# A minibinder against a BsuPI domain protein

Our target was an intracellular proteinase inhibitor BsuPI domain-containing protein from a Gemmatimonadaceae bacterium.

Its sequence: MSRSRALGALAIAALGCVACSDRSSSLTRTGASGSALAYAGVDGQTQSLSLPARGEAAAQRTSAGTPISVNLRVTPGLDAVTFELIANNGGDIRHELRFANGQEVDFVVRDERGRDVWTWSDGRLFTQPMRTHLLEQHESRDYEVALQDPLLHGTFVAIARFRSENHPVTTQVVFTLP

The starting minibinder, 78 residues long: MSEFTADDVAEYRRAARERGEEIEIPVIFRGRPFRLYASPSGSWRASDEDGEQEGTISPELSAAETLRAIRAVLASFR

Predicted structure:
């Protein structure tokens, strides 16, 4: 039987996509080793079992009229909540991503009363010059940030903004913290 | 993404010293534009766009301490 979870296996495969991102900005270590999820599967070796600690959630939206899609994934862990935004060019030609300044994304956590209880960009400095990035065919651009040691419990909405001028996307997903 | 970090503080401090000139670095903080200035002496200034509010940061601080001081100065502006 072991229809065990085809889902579980698939989720593990999805982890590979995260690893191929350029995680250049204020990433906090999501260190799979400590909280991972990656144990040597009996099968194996490479098979990381991704165990969401608190209800991983994801959402995707496509920029209107283009093959640019944006996926938001929220992964609660023991010490942090990880937010990942992946912009992907699913088309057959390259697309330019234009940004008005160095802040290419933002993330907000909103409680059930509609209050913003965390905004990732608050307190951060970004450069002002306009930026462009060519996203090649089937290429992704990844952003990963963390909310460290939240003193939050309950149900929340994660809102992610891809702040491209020519491919703006806002997407959101509900997640919980026990 | 182009977040301004402690590594940037160290790089601009070095560059200003090597050039012998103050370097202006425009930044965004909480959605508003501000200006940072790295001095050849190692000190920093931070100002609003109009130059009406300004703070000065000691050259004796580490790069990380300087970044924190910059944020504190900008947060104090109206």
């Amino acid at each position: 039987m072991s229809r065990s979870r085809a889902l579980g296996a698939l989720a593990i495969a999805a982890l590979g996509c995260v690893a191929c991102s350029d995680r250049s900005s204020s990433l906090t270590r999501t260190g799979a080793s400590g909280s991972a999820l990656a144990y040597a599967g009996v099968d194996g070796q490479t098979q990381s079992l991704s165990l969401p600690a608190r209800g991983e959630a994801a959402a995707q939206r496509t920029s209107a009229g283009t093959p640019i899609s944006v996926n938001l994934r929220v992964t609660p862990g023991l010490d942090a909540v990880t937010f990942e935004l992946i912009a992907n060019n699913g088309g057959d030609i390259r697309h330019e991503l234009r940004f008005a300044n160095g802040q290419e994304v933002d993330f907000v956590v909103r409680d059930e009363r509609g209050r913003d209880v965390w905004t990732w960009s608050d307190g951060r400095l970004f450069t002002q010059p306009m930026r462009t990035h060519l996203l090649e065919q089937h290429e992704s651009r990844d952003y990963e940030v963390a909310l460290q040691d939240p003193l939050l419990h309950g149900t929340f909405v994660a809102i992610a903004r891809f702040r491209s001028e020519n491919h703006p996307v806002t997407t959101q997903v509900v997640f919980t913290l026990p | 993404m182009s977040e301004f970090t402690a590594d940037d503080v160290a790089e601009y401090r070095r560059a200003a010293r090597e050039r012998g000139e103050e370097i202006e670095i425009p930044v965004i903080f909480r959605g508003r534009p501000f200006r940072l200035y790295a001095s050849p002496s190692g000190s920093w200034r931070a100002s609003d766009e109009d130059g009406e509010q300004e703070g000065t940061i000691s050259p004796e601080l580490s790069a990380a301490e300087t970044l924190r001081a910059i944020r504190a100065v900008l947060a104090s502006f109206r």

The site centred on a target loop running from W120 to P129, together with N101 to V105 and the strand residues R131, R141 and Y143. Residues numbered above 100 will always be the target's, and lower numbers the binder's. Every structure and outcome here was computed, so take the effects as plausible predictions that no experiment has checked. Each mutant was made from the best design so far, the parent, and replaced it only by ranking better.

## The binder's N-terminus and first strand

We begin with E3->K, I28->L and F34->N. In the parent, E3 formed a salt bridge with R124 and lay against F126. I28 contacted N101 and Q128 and made a backbone hydrogen bond with F126, while F34 grazed Q128. The mutant ranked far worse. It could not be placed reliably on the target, and the three effects could not be separated.

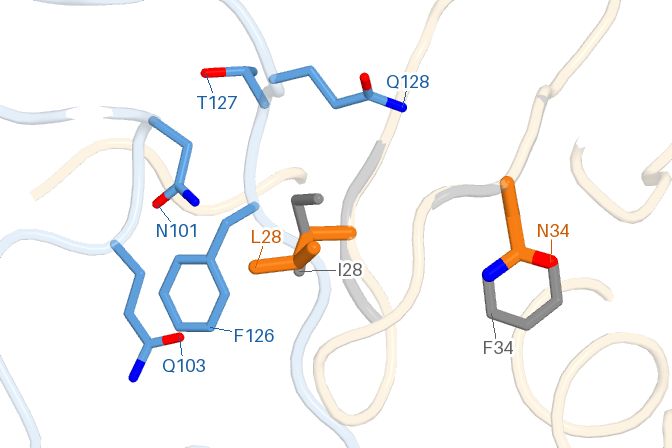
I28->L and F34->N near target N101, F126 and Q128, with old side chains gray, new ones orange and target residues blue. Only one of the repeated predictions is pictured each time, with dashes for its possible hydrogen bonds; only those that persist from model to model count as bonds in the text.

Next came V27->A, F29->I and E54->D. V27 and F29 both rested on L125, F29 also met G123, and E54 had no lasting contact. This ranked far worse than the parent, with no dependable binding position. Smaller side chains may have left L125 poorly covered.

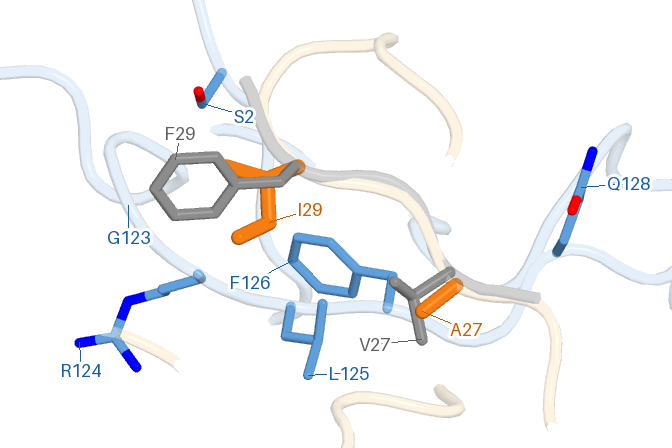
F29->I and V27->A beside target G123, L125 and Q128.

S2->I, V27->N and F29->H changed the same pair along with S2, which hydrogen-bonded to G102, T127 and R131. The ranking was far worse and the placement uncertain. Polar replacements plausibly made poor partners for the hydrophobic L125, although the isoleucine could also have contributed.

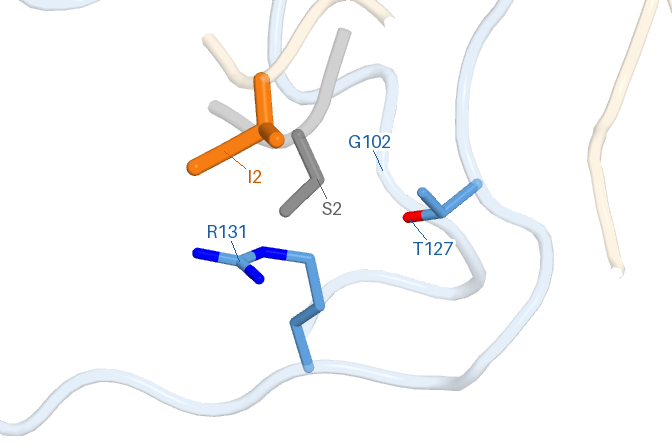
S2->I among target G102, T127 and R131.

M1->E replaced a methionine nestled among Q103, E104, V105, W120, F126 and Y143. The mutant ranked about level with the parent, which was retained. Glutamate merely brushed R141, while S2 gained packing against G102. The contacts did not explain why losing so much cost so little.

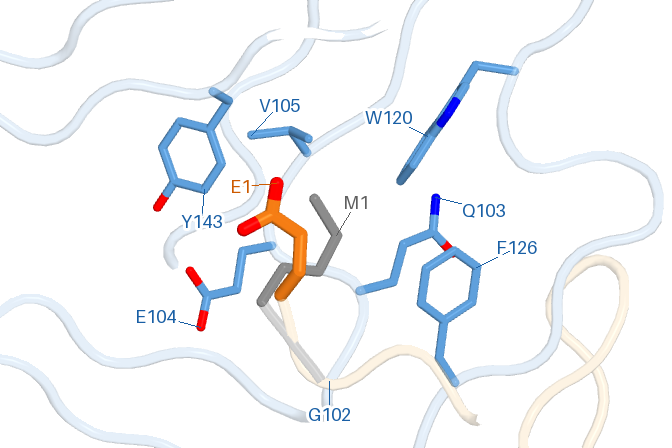
M1->E with target V105, W120, F126 and Y143.

E3->K alone reversed the charge of R124's salt-bridge partner. It ranked far worse, and no convincing complex emerged. The likely reason was repulsion between lysine and arginine, and this substitution could have been enough to sink the first mutant.

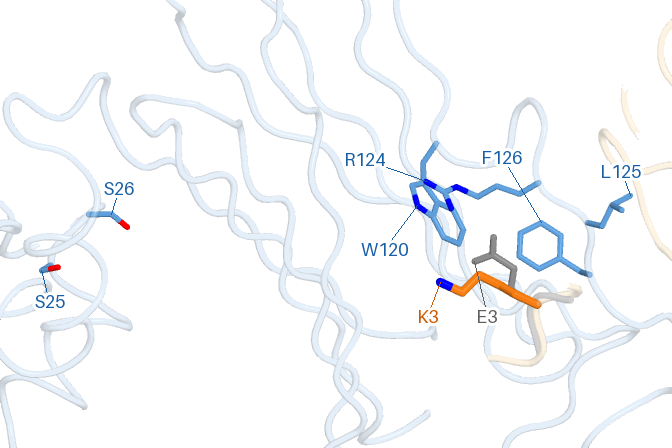
E3->K beside target R124 and F126.

E3->N removed that same charge, and came with L67->N, at a second-helix leucine lightly touching L125. The pair ranked worse. Its placement was unreliable, perhaps because asparagine offered less packing at position 3, or because a polar residue unsettled the helix.

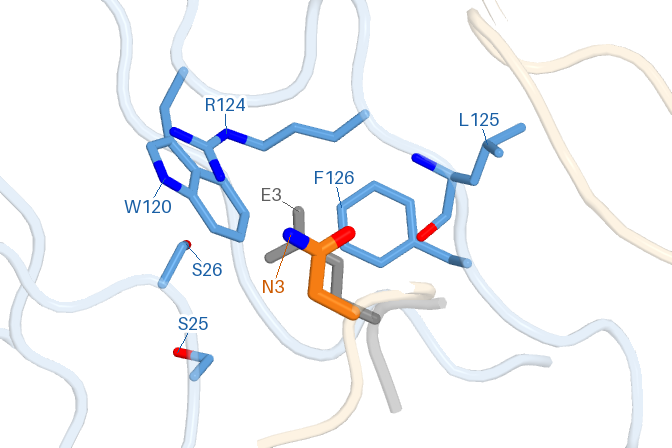
E3->N near target W120, R124 and F126.

E3->S and L74->N likewise changed R124's partner and a helix leucine at the edge of L125. Again the mutant ranked worse, without a trustworthy position. Either the short serine or the loss of a hydrophobic helix residue could have been responsible.

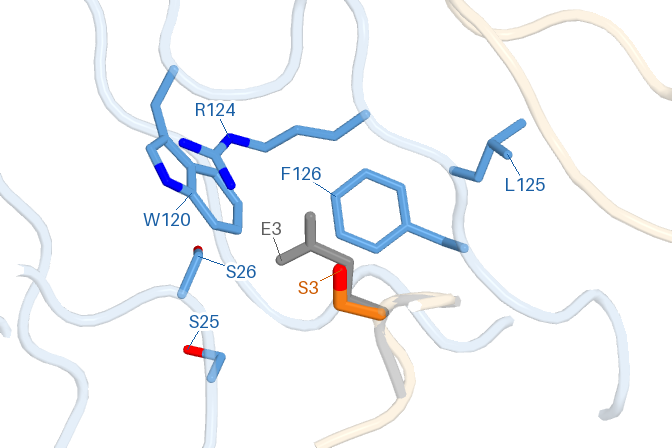
E3->S near target R124, L125 and F126.

## The strand along target F126 and Q128

P26->G replaced a proline that leaned on Q128 and shared a backbone hydrogen bond with it. This mutant ranked far better and became the parent. Glycine kept the bond without the packing; elsewhere, S2 traded its hydrogen bond to R131 for one to T127, and V27 lost its packing on L125. Proline restricts the backbone and often suits strands poorly, so removing it may have eased pairing with the target.

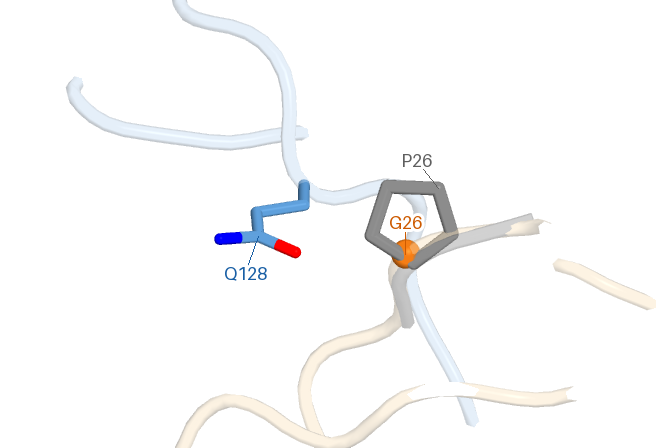
P26->G opposite target Q128.

I28->T put a smaller, polar side chain where isoleucine had lain against N101 and Q128. It ranked worse. The backbone bond to F126 survived and V27 gained one to Q128, but the packing at position 28 disappeared, suggesting that isoleucine's nonpolar bulk mattered.

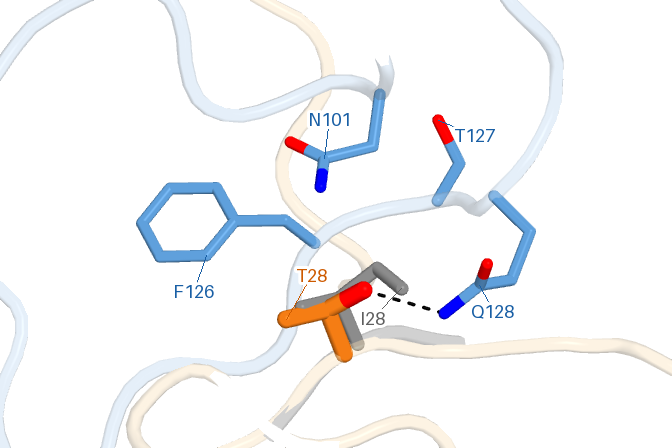
I28->T with target N101, F126 and Q128.

## Around target G123 and L125

R71->H altered a helix residue that sat against G123 and hydrogen-bonded to its backbone. The result ranked worse than the parent. Histidine made both contacts too, but the binder shifted on the target, possibly to accommodate the shorter, stiffer side chain.

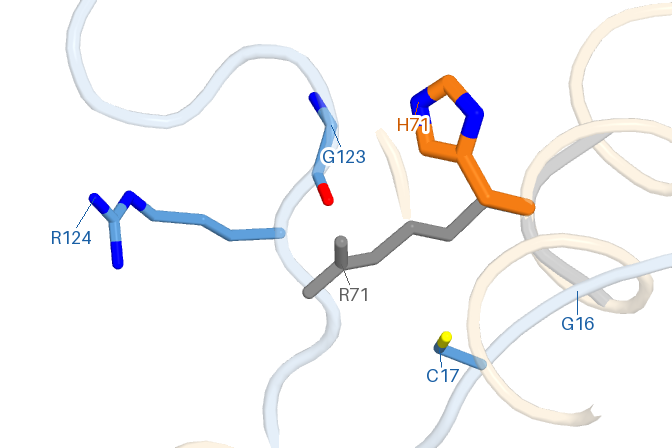
R71->H beside target G123 and R124.

S2->A and R71->A together removed the serine hydroxyl bonded to T127 and the arginine's reach to G123. The mutant ranked better, and both substitutions were carried forward. A2 preserved the backbone bonds to G102 and T127 and the packing on T127 and R131. A71 scarcely reached G123, while L67 settled against L125. Neither side-chain hydrogen bond seemed essential, though the gain could not be assigned to either substitution.

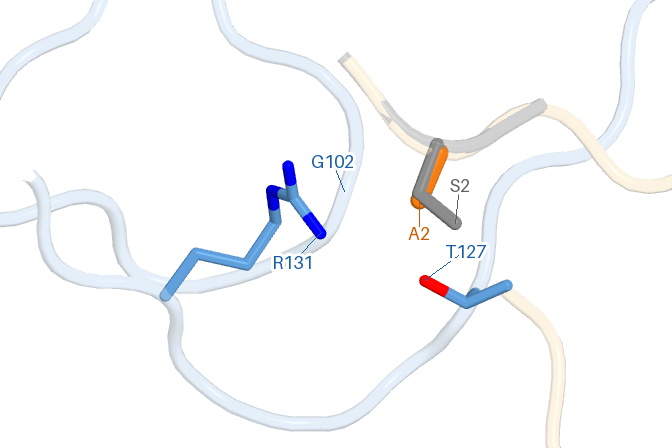
S2->A with target G102, T127 and R131.

Then came V27->A, I28->P and I70->V. In this parent V27 again rested on L125, I70 skimmed it, and I28 contacted N101, F126 and Q128. The combination ranked far worse and had no reliable placement. Proline lacks an amide hydrogen, so it probably disrupted the backbone pairing with F126, perhaps compounded by the two smaller side chains.

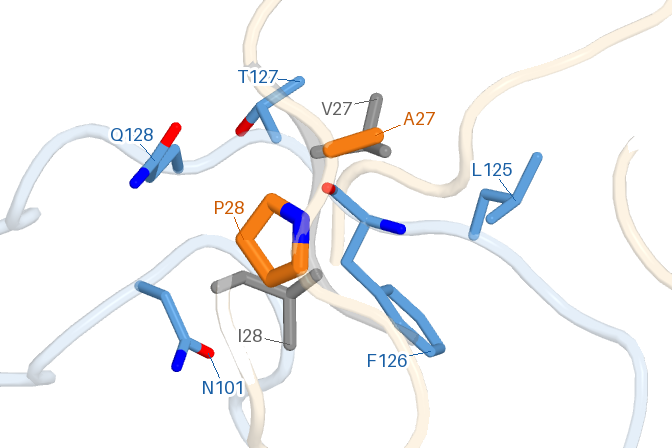
I28->P and V27->A along target L125, F126 and Q128.

E49->M and L74->F changed residues on the fringes of Q128 and L125, respectively. The ranking hardly moved, and the parent stayed. M49 remained peripheral, and F74 packed against L125, so extra contact there apparently did not guarantee a gain.

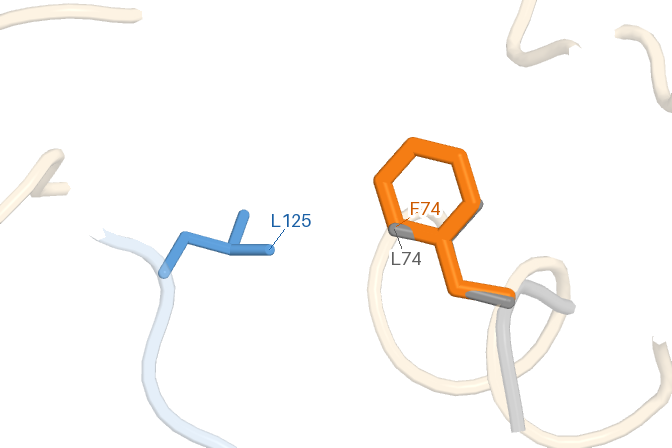
L74->F next to target L125.

D8->S, R14->E and R30->Y changed two first-helix residues without steady target contacts and a loop arginine salt-bridged to D122. This mutant ranked better and took over as parent. Y30 lay against D122 and G123 and hydrogen-bonded to the G123 backbone, while L67 lost its packing on L125. A flat ring may have suited the exposed backbone around glycine, but the helix substitutions could share the credit.

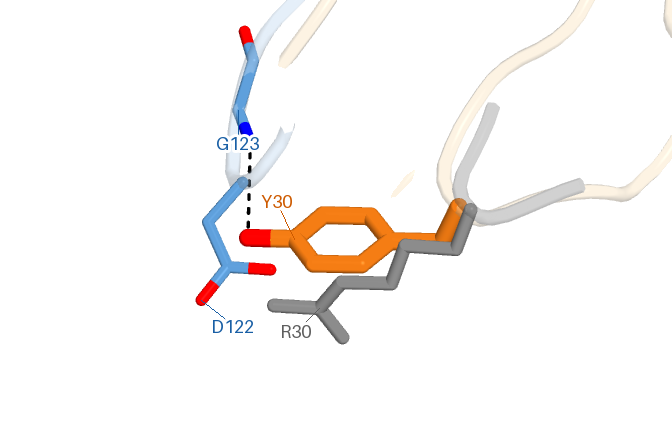
R30->Y beside target D122 and G123.

## Along the target loop and out to R131

A2->L, F29->L and I70->A changed the alanine against T127 and R131, the ring against G123 and L125, and a marginal neighbour of L125. Together they ranked far worse. Both leucines kept their predecessors' partners, but A70 lost touch and the binder shifted. Packing was lost between M1 and F126, V27 and L125, and Y30 and G123. The original side chains may have helped hold the wider interface in alignment.

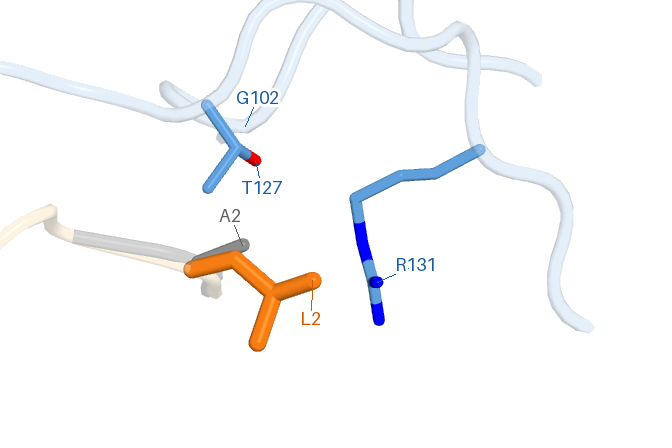
A2->L among target G102, T127 and R131.

A2->E and F29->Y added a charge beside R131 and a hydroxyl to the ring covering G123 and L125. The mutant ranked worse, even though the contacts persisted and E2 gained a salt bridge with R131. The contacts gave no explanation; the cost of partly burying polar groups was one possibility.

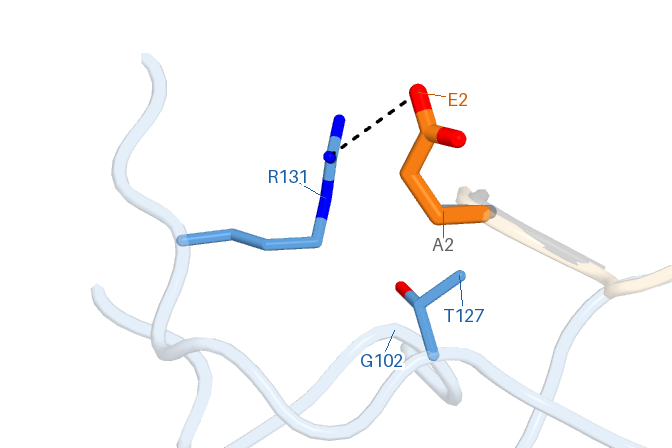
A2->E with target G102, T127 and R131.

E3->M placed a long, neutral side chain where glutamate had paired with R124 and touched F126. It ranked about the same and was not kept. Methionine lay against W120 and F126, so hydrophobic packing seemingly made up for the missing salt bridge.

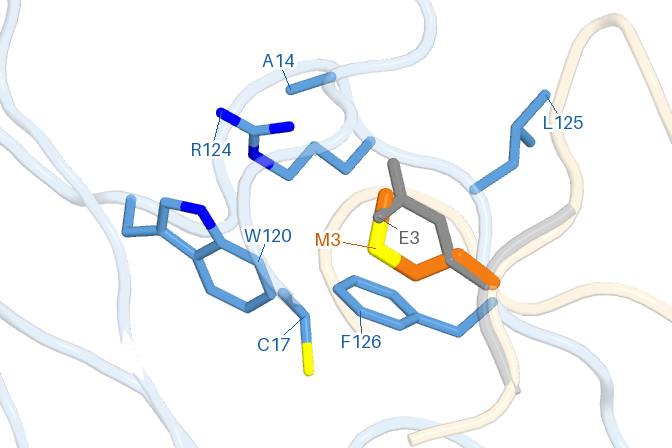
E3->M near target W120, R124 and F126.

I28->F, F34->R and L74->A changed the isoleucine against N101 and Q128, plus residues glancing off Q128 and L125, respectively. This ranked far worse than the parent. F28 kept the same partners, R34 still grazed Q128, A74 lost contact, and V27 gained packing on F126. These modest differences did not explain the drop, which may have reflected poorer packing within the binder.

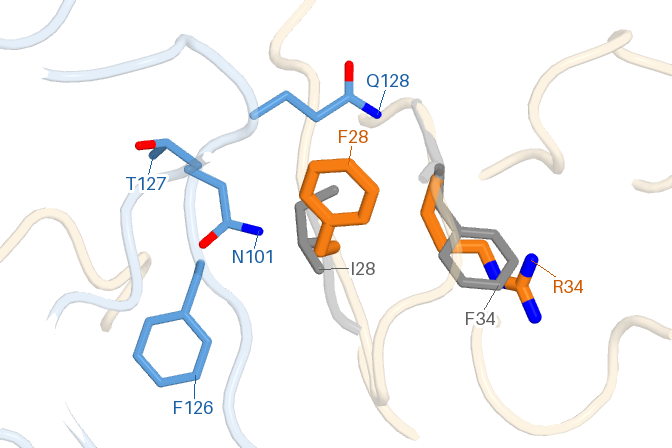
I28->F and F34->R near target N101, F126 and Q128.

## The whole interface

The best design carried S2->A, D8->S, R14->E, P26->G, R30->Y and R71->A. It ranked far better than the start, and its interface was predicted with confidence.

Its sequence: MAEFTADSVAEYREAARERGEEIEIGVIFYGRPFRLYASPSGSWRASDEDGEQEGTISPELSAAETLRAIAAVLASFR

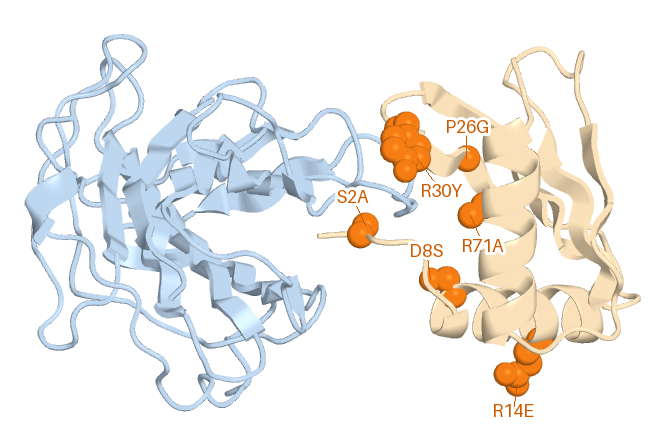
The final complex, with the target pale blue, the binder pale orange and side chains that differ from the start as orange spheres.

So what did this target want? The predictions favored backbone pairing with target G102 and L125 to Q128, supplied by binder positions 2, 4, 26 and 28. Glycine in place of proline at 26 was the clearest gain, and isoleucine was preferred to threonine at 28. Position 3 accepted glutamate or methionine, both long enough to pack against F126. Hydrophobic F4, V27 and F29 covered L125. Alanine at 2 and 71 and tyrosine at 30 were favored too, though only tested alongside other substitutions, while M1 mattered less than its contacts suggested.

The predictions argued against lysine at 3 and histidine at 71. Less directly, from combined substitutions, they also discouraged proline at 28, larger residues at 2, and smaller or more polar replacements for the hydrophobic residues around target L125.